# Editing a minibinder against immunity protein 8

The target was immunity protein 8 of a polymorphic toxin system.

Target sequence: MKVYKGDRTIDGVVVTVNDEPLPQRLDVKALSDDGFEWSFEGPASAQLSLAILVDHLGDEEKALRLYEPFMEEVVANFSNEWVLTSDDIDEAIDALSEGTS

Starting binder: MEEISLEELRRLLSDVMRRRYGDVDVTEEDIERFLRRYGFGRDVLPVVDGDRVTIYSLEEGGEEYPYRSNISLDDLSLIVRRLIRER

This is the structural model for those sequences.
């Protein structure tokens, strides 16, 4: 089980997976050149959404299909501090599939 | 849930800012800088529900990356506080 955490502080943002920095994965798709953000729909939030899904799913093609709705339903609602587990992400993905499949 | 003006948003943020950071007031310029920095257009609609704010951007009409936010006033005050530091 993985635990993803974000922390927005006065000096910047930090995003980790199991206490290690979460890679941005610009190699998969370069959505933002300003790093990660959340609480807003936008390029930096989309980049965070993609990075989380690529790391969690291990499937870049599936992550590319899901990151926009994942941003809209999950990442855009994050607080300054947030925690997502692998189980939380699975539940979110299931909810997205029920709405659209 | 209540649609508010940008001036009302500024006042709400100033109140939170004073509580968290002391005598720090949010100016109209600070709000304009925030909106520009986070990609909001010139026409926005702040909507308050309890302690949360949603800011819709109206200029793009929901194009490829419509700007929506869903953030508490407390969390938003941190973002604005960072911008004030940059003055």
């Amino acid at each position: 089980m993985k635990v993803y955490k974000g922390d927005r502080t006065i000096d910047g943002v930090v995003v980790t997976v199991n206490d290690e920095p979460l890679p941005q994965r610009l190699d998969v798709k370069a959505l933002s050149d300003d790093g990660f953000e959340w609480s807003f729909e936008g390029p930096a939030s989309a980049q965070l959404s993609l990075a989380i899904l690529v790391d969690h799913l291990g499937d870049e093609e599936k992550a590319l299909r899901l990151y926009e709705p994942f941003m809209e339903e999950v990442v855009a609602n994050f607080s300054n501090e947030w925690v997502l587990t692998s189980d939380d992400i699975d539940e979110a993905i299931d909810a997205l599939s029920e709405g659209t499949s | 849930m209540e649609e508010i003006s940008l001036e009302e948003l500024r006042r709400l943020l100033s109140d939170v800012m004073r509580r968290r950071y002391g005598d720090v007031d949010v100016t109209e310029e600070d709000i304009e800088r925030f909106l520009r920095r986070y990609g909001f257009g010139r026409d926005v609609l702040p909507v308050v529900d309890g302690d949360r704010v949603t800011i819709y951007s109206l200029e793009e009409g929901g194009e490829e990356y419509p700007y929506r936010s869903n953030i508490s006033l407390d969390d938003l005050s941190l973002i604005v506080r960072r911008l004030i530091r940059e003055r």

All structures and binding outcomes here were predicted by computer, and none was measured in the lab.

## Y67L and R82V

With Y67L and R82V, the binder's predicted affinity held about steady. Its Y67, on the third strand, had rested against target E41, which leucine only grazed. On the third helix, valine kept R82's contact with target I10 but not with G12. The binder's L78 and R81 also lost touch with target R8 and I10 respectively, while its D75 gained a backbone hydrogen bond to target N80. Neither original side chain seemed essential, and the starting binder remained the best design so far.

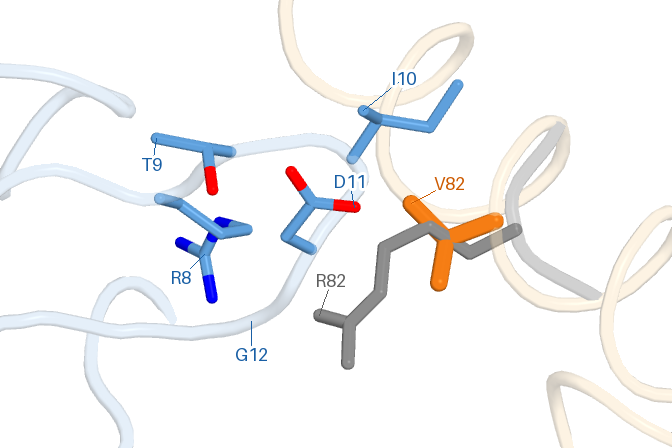
R82V beside target R8, T9, I10, D11 and G12, with the old side chain in gray, the new one in orange and the target's residues in blue. Dashes in these pictures mark polar contacts in a single prediction; some don't hold up in repeat predictions, and the text doesn't count them.

## Y67H, I79D and R82I

The Y67H, I79D and R82I variant was predicted to bind far worse and was dropped. It could not be placed reliably on the target, so its contacts were unknown. The binder's I79, on the third helix, had nestled against target R8 and F40. Putting a charge beside that phenyl ring was a plausible cause, especially as positions 67 and 82 had just tolerated change, but I79D was not tested alone.

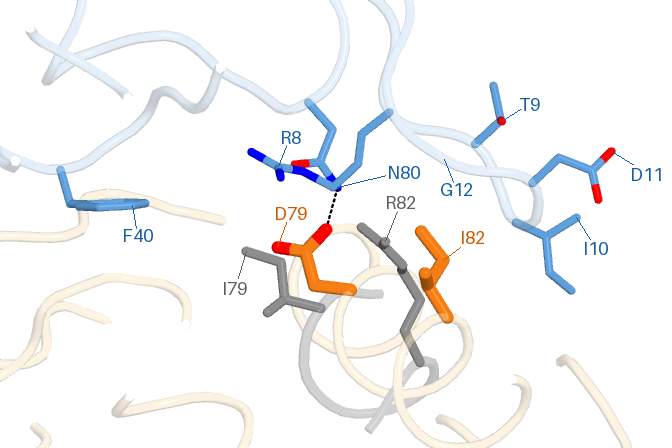
R82I and I79D, with target R8 through G12, F40 and N80.

## F40Y and P66F

Introducing F40Y and P66F left modelled binding about the same. The binder's F40, in a loop, lay against the target's own F40, and tyrosine preserved that aromatic contact. The binder's P66 had only brushed target E41, and phenylalanine there found no lasting partner. Neither edit was kept.

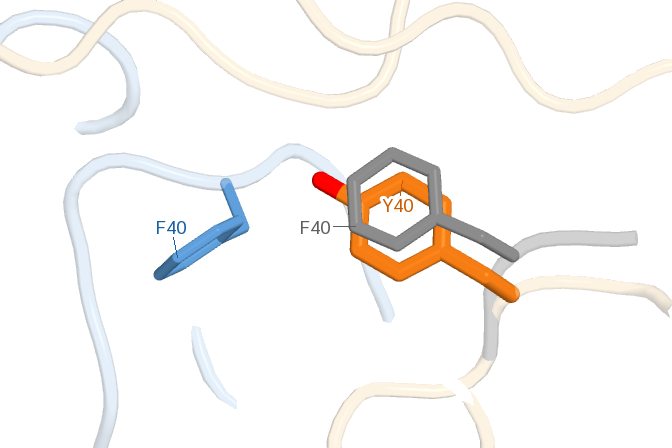
The binder's F40Y next to the target's F40.

## I71Y

I71Y was a loss for predicted binding and was discarded. The binder's I71, on the third strand, had fitted against target S39 and F40, whereas the tyrosine variant had no dependable bound position. The larger ring probably needed more room than this spot offered.

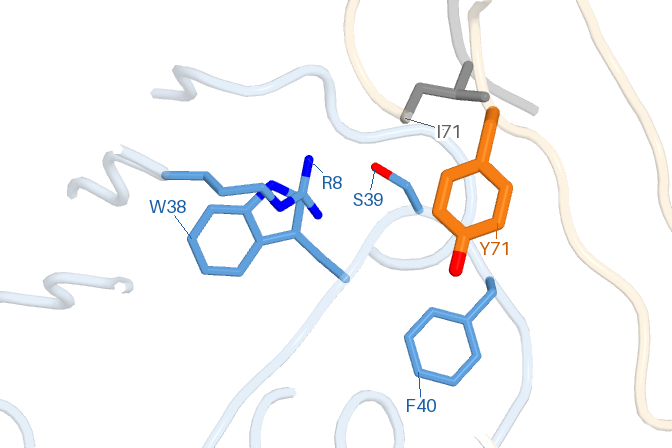
I71Y, with target R8, W38, S39 and F40.

## D75L

The predicted effect of D75L was much weaker binding, with no trustworthy model of the complex. The binder's D75, on the third helix, had touched target S79 and N80 and hydrogen-bonded to both the side chain and backbone of N80. Leucine cannot make those side-chain bonds, and a greasy group likely suited this polar spot poorly. The aspartate stayed.

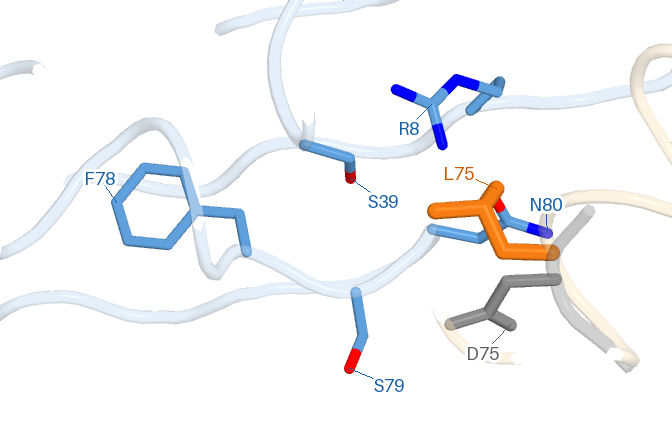
D75L laid onto the earlier design's pose, with target R8, S39, F78, S79 and N80.

## Y38Q, D75L and R85Y

Together, Y38Q, D75L and R85Y were expected to weaken binding greatly. The binder's Y38, on the second helix, had leaned on target E37 and F40. Its R85, on the third helix, had touched target I10, hydrogen-bonded to that residue's backbone and formed a salt bridge with target D11, which tyrosine could not reproduce. No reliable complex emerged, and the variant was rejected. Since D75L alone had been so damaging, little could be learned about the other edits.

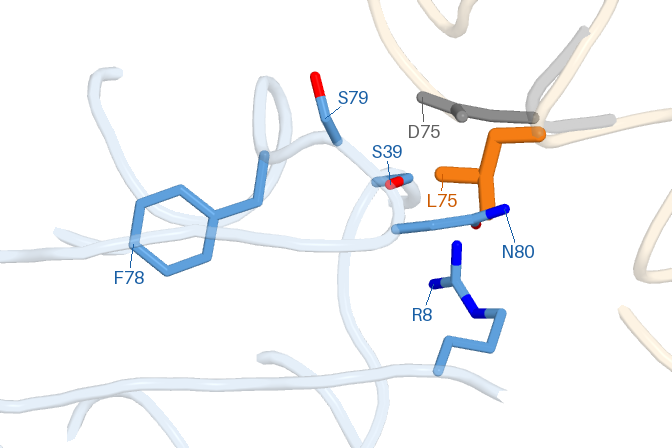
D75L from this variant laid onto the earlier design's pose, beside target R8, S39 and F78 through N80.

## D75E, L78F and I79F

When the binder carried D75E, L78F and I79F, its predicted affinity fell sharply. Its L78 had lain along target R8, T9 and I10, and its I79 against target R8 and F40. All three edits enlarged side chains on the same helix, so crowding might explain why the binding position became uncertain. No single edit could be blamed, and none was kept.

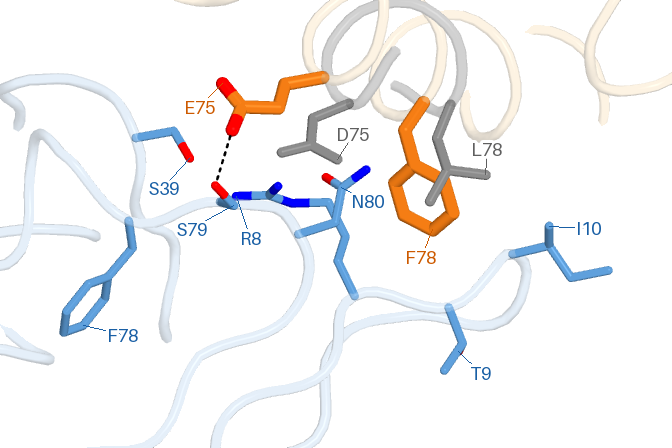
L78F and D75E, with target R8 through I10, S39 and F78 through N80.

## Y38P, Y65R and D75Q

The Y38P, Y65R and D75Q variant bound worse in the prediction, without a credible docked arrangement, and was set aside. Proline removed the binder's ring from beside target E37 and F40 and might have distorted the second helix. Glutamine at 75 was polar but perhaps too long for the site by target N80. The binder's Y65, in a loop, had made no consistent target contact.

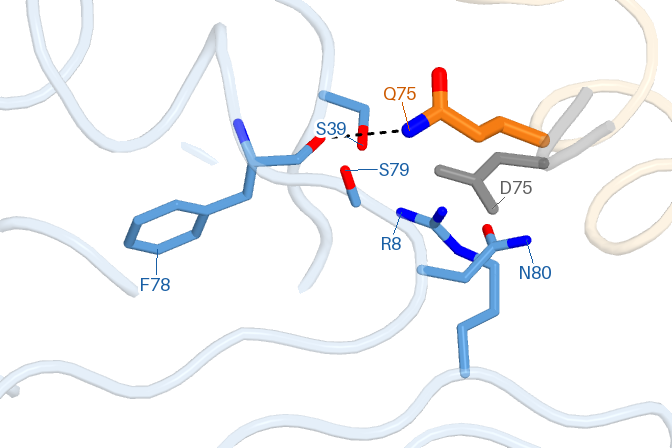
D75Q, with target R8, S39, F78, S79 and N80.

## R82W

Introducing R82W gave roughly steady predicted binding. The binder's arginine had touched target I10 and G12. Tryptophan spread over target R8, T9 and G12 and hydrogen-bonded to the backbone of T9 and I10. Meanwhile, the binder's L78 lost contact with target T9, and its R85 stopped leaning on target I10. The gains and losses may have cancelled out, and the edit was not adopted.

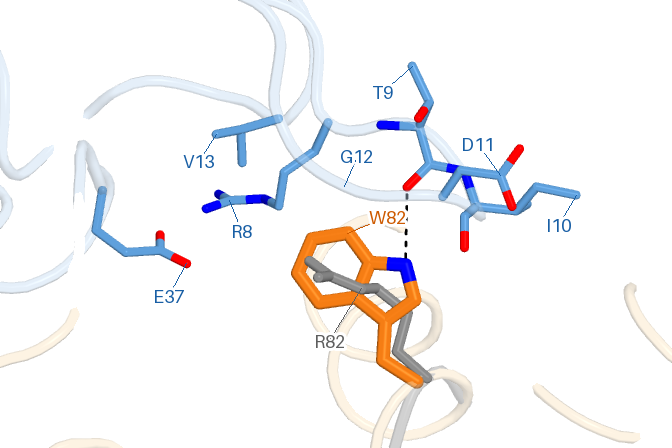
R82W, with target R8 through V13 and E37.

## Y65F, N70R and D75L

The combination of Y65F, N70R and D75L was a large loss for computed binding, and its placement on the target was unresolved. The binder's N70, on the third strand, had paired backbone to backbone with target S39 and hydrogen-bonded to target N77. A long arginine might have disturbed this, whereas Y65 had no regular contact to lose. D75L could have explained the result by itself, and the starting binder remained the best design so far.

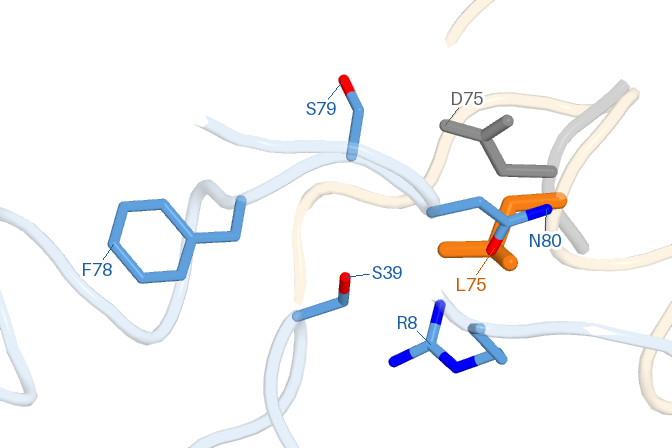
This variant's D75L laid onto the earlier design's pose, near target R8, S39 and F78 through N80.

## S69Y

The predicted effect of S69Y was weaker binding, so it was not kept. The binder's S69 had sat against target F40, between strand residues whose backbones bonded to target E41 and S39. The tyrosine variant gave no convincing complex, which suggested too little space for a ring where the backbones met.

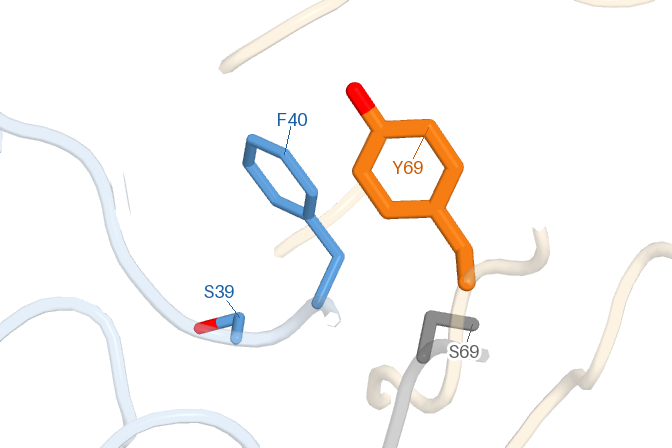
S69Y beside target S39 and F40.

## P66K, D75T and R81F

P66K, D75T and R81F were predicted to strengthen binding, and this variant became the best design so far. The binder's K66 had no persistent target contact. T75 still touched target N80 but lacked the aspartate's hydrogen bonds and its contact with S79. Those bonds were thus dispensable here, and being short and polar may have been what distinguished threonine from leucine, glutamate and glutamine. On the third helix, F81 took over arginine's contact with target I10, a sensible nonpolar pairing.

Elsewhere, the binder's Y21 reached target I10, and its R37 formed a salt bridge with target D34. Three interactions disappeared: binder F34 with target F40, the salt bridge from binder R68 to target E41, and the hydrogen bond from binder N70 to target N77. With so much rearranged, no one edit could take the credit.

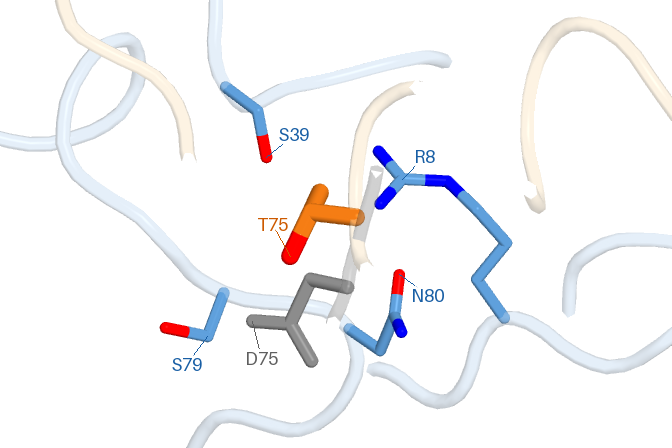
D75T, with target R8, S39, S79 and N80.

## L12Y and Y67V

With L12Y and Y67V added, predicted affinity fell, and both were discarded. The binder's position 12, on the first helix, had no sustained target contact before or after. Its Y67 now only skimmed target E41, as did valine. The contacts did not explain the loss.

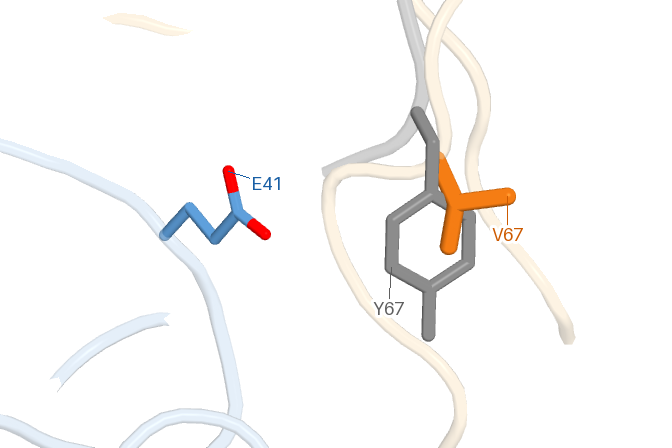
Y67V beside target E41.

## V48L

The V48L variant was predicted to bind better and became the best design so far. Neither valine nor leucine, on the binder's first strand, was in regular contact with the target. Leucine may have improved the binder's internal packing, but the contacts offered no explanation.

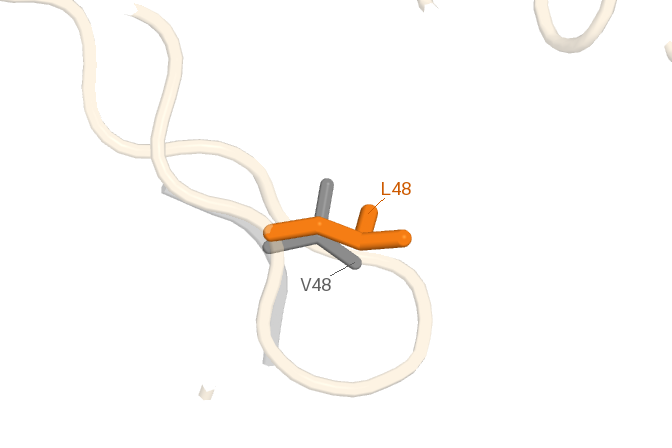
V48L, with no target residue close enough to be drawn.

## F40E, I79L and R82Q

Introducing F40E, I79L and R82Q gave far looser predicted binding, with no reliable placement. Glutamate put a charge where the binder's ring had met target F40, and leucine reshaped another side chain touching that residue and target R8. The binder's R82 by now lay against target R8, I10 and G12 and formed a salt bridge with target E37. Glutamine would have relieved the like-charge pairing with R8 but forfeited the bridge. Losing the ring was a reasonable suspect, though unproven, and the variant was dropped.

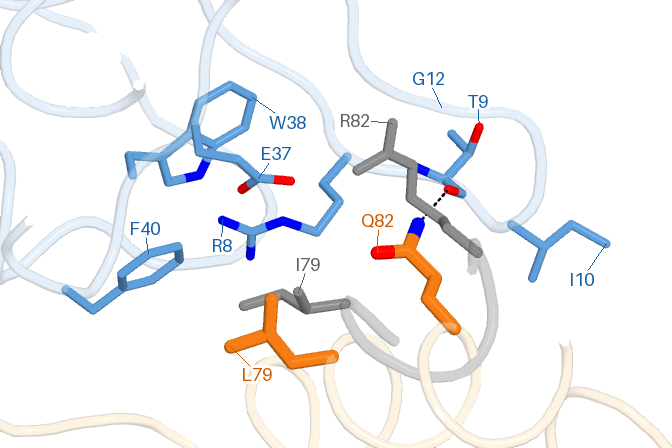
R82Q and I79L, with target R8 through I10, G12, E37, W38 and F40.

## F40W, Y67A and S69E

Taken together, F40W, Y67A and S69E were a heavy loss for predicted binding and were rejected. The bound arrangement was again uncertain. The binder's S69 had been touching target F40 and hydrogen-bonding to the backbone of target S39. Glutamate there and tryptophan at binder position 40 might both have crowded target F40, while Y67A removed only a glancing contact with target E41.

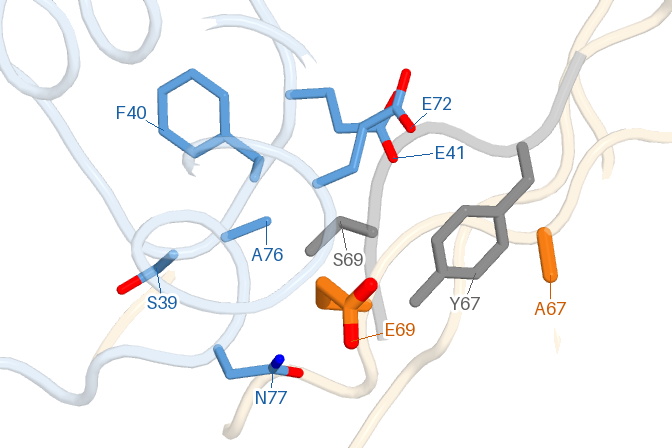
S69E and Y67A, with target S39, F40, E41, E72, A76 and N77.

## Y67Q and S69A

The computed effect of Y67Q and S69A was weaker binding, and neither was kept. Glutamine, like tyrosine, only brushed target E41. Alanine still touched target F40 but lost serine's hydrogen bond to the backbone of target S39. The binder's K66 gained a salt bridge to target E41, and its R68 settled against the same residue, yet this did not compensate. The missing hydroxyl may have mattered, although S69A was not tested alone.

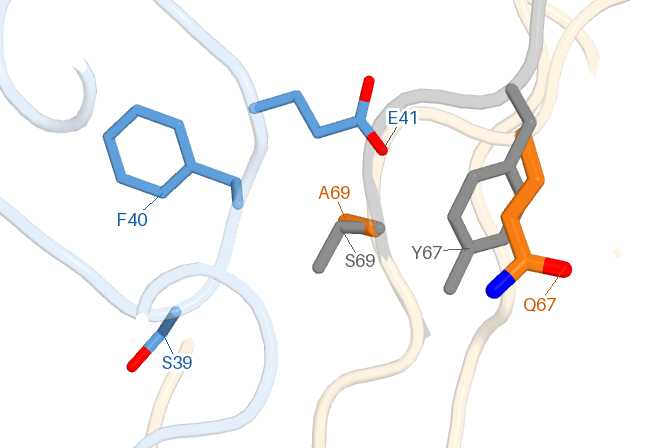
S69A and Y67Q, with target S39, F40 and E41.

## S14A and V80I

S14A and V80I were expected to strengthen binding, and both were kept. Neither position, on the binder's first and third helices respectively, held a target contact before or after. Alanine favors helices and isoleucine fills more space than valine, so a better-supported fold was possible, but the contacts did not account for the gain.

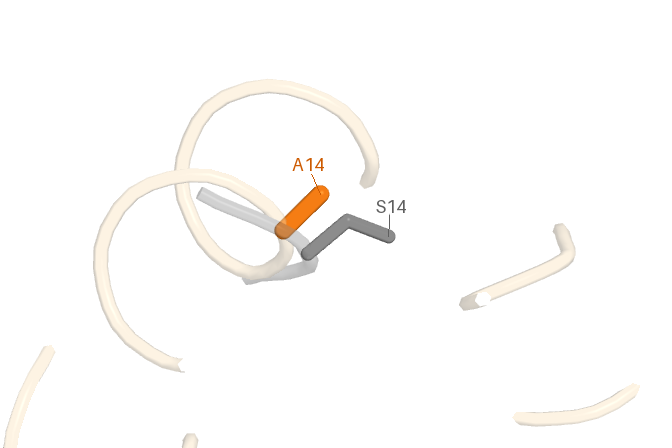
S14A, with no target residue near enough to be drawn.

## The final design and what the target wants

That last variant was the best overall, carrying S14A, V48L, P66K, D75T, V80I and R81F. It was predicted to bind far better than the starting binder, with a confidently modelled interface.

Final binder: MEEISLEELRRLLADVMRRRYGDVDVTEEDIERFLRRYGFGRDVLPVLDGDRVTIYSLEEGGEEYKYRSNISLDTLSLIIFRLIRER

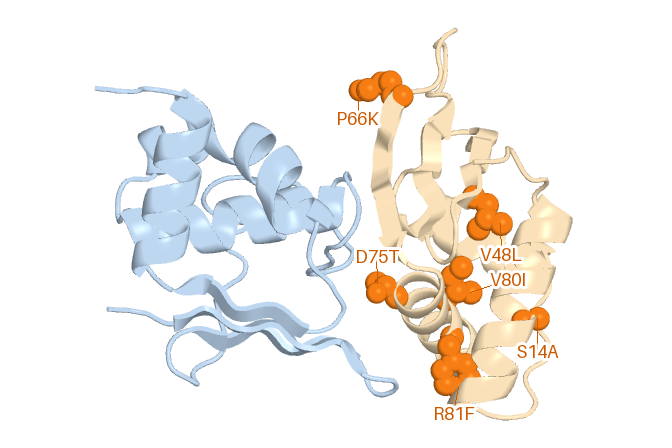
The whole final complex, with the target in pale blue, the binder in pale orange and the side chains that differ from the start as orange spheres.

The predictions favored nonpolar cover for two target residues. Target F40 was met by the binder's Y38, F40 and I79, with phenylalanine or tyrosine acceptable at 40. Target I10 was met by the binder's Y21, L78 and F81, along with R82 and R85. Around these patches, binder R37, R82 and R85 paired with target D34, E37 and D11 respectively, although position 82 had tolerated valine and tryptophan early on.

On the third strand, the favored design had R68 bonded backbone to backbone with target E41, a small hydroxyl-bearing serine at 69 and isoleucine at 71, both beside target S39. Position 75, facing target N80, did best with short polar residues, aspartate or threonine. Conservative edits away from the interface also improved predicted binding.

The clearest things to avoid, each predicted to hurt on its own, were tyrosine at 69 or 71 and leucine at 75. The predictions also disfavored longer side chains at 75, acidic residues next to target F40, and added bulk at 78 and 79, though that evidence came only from combined edits.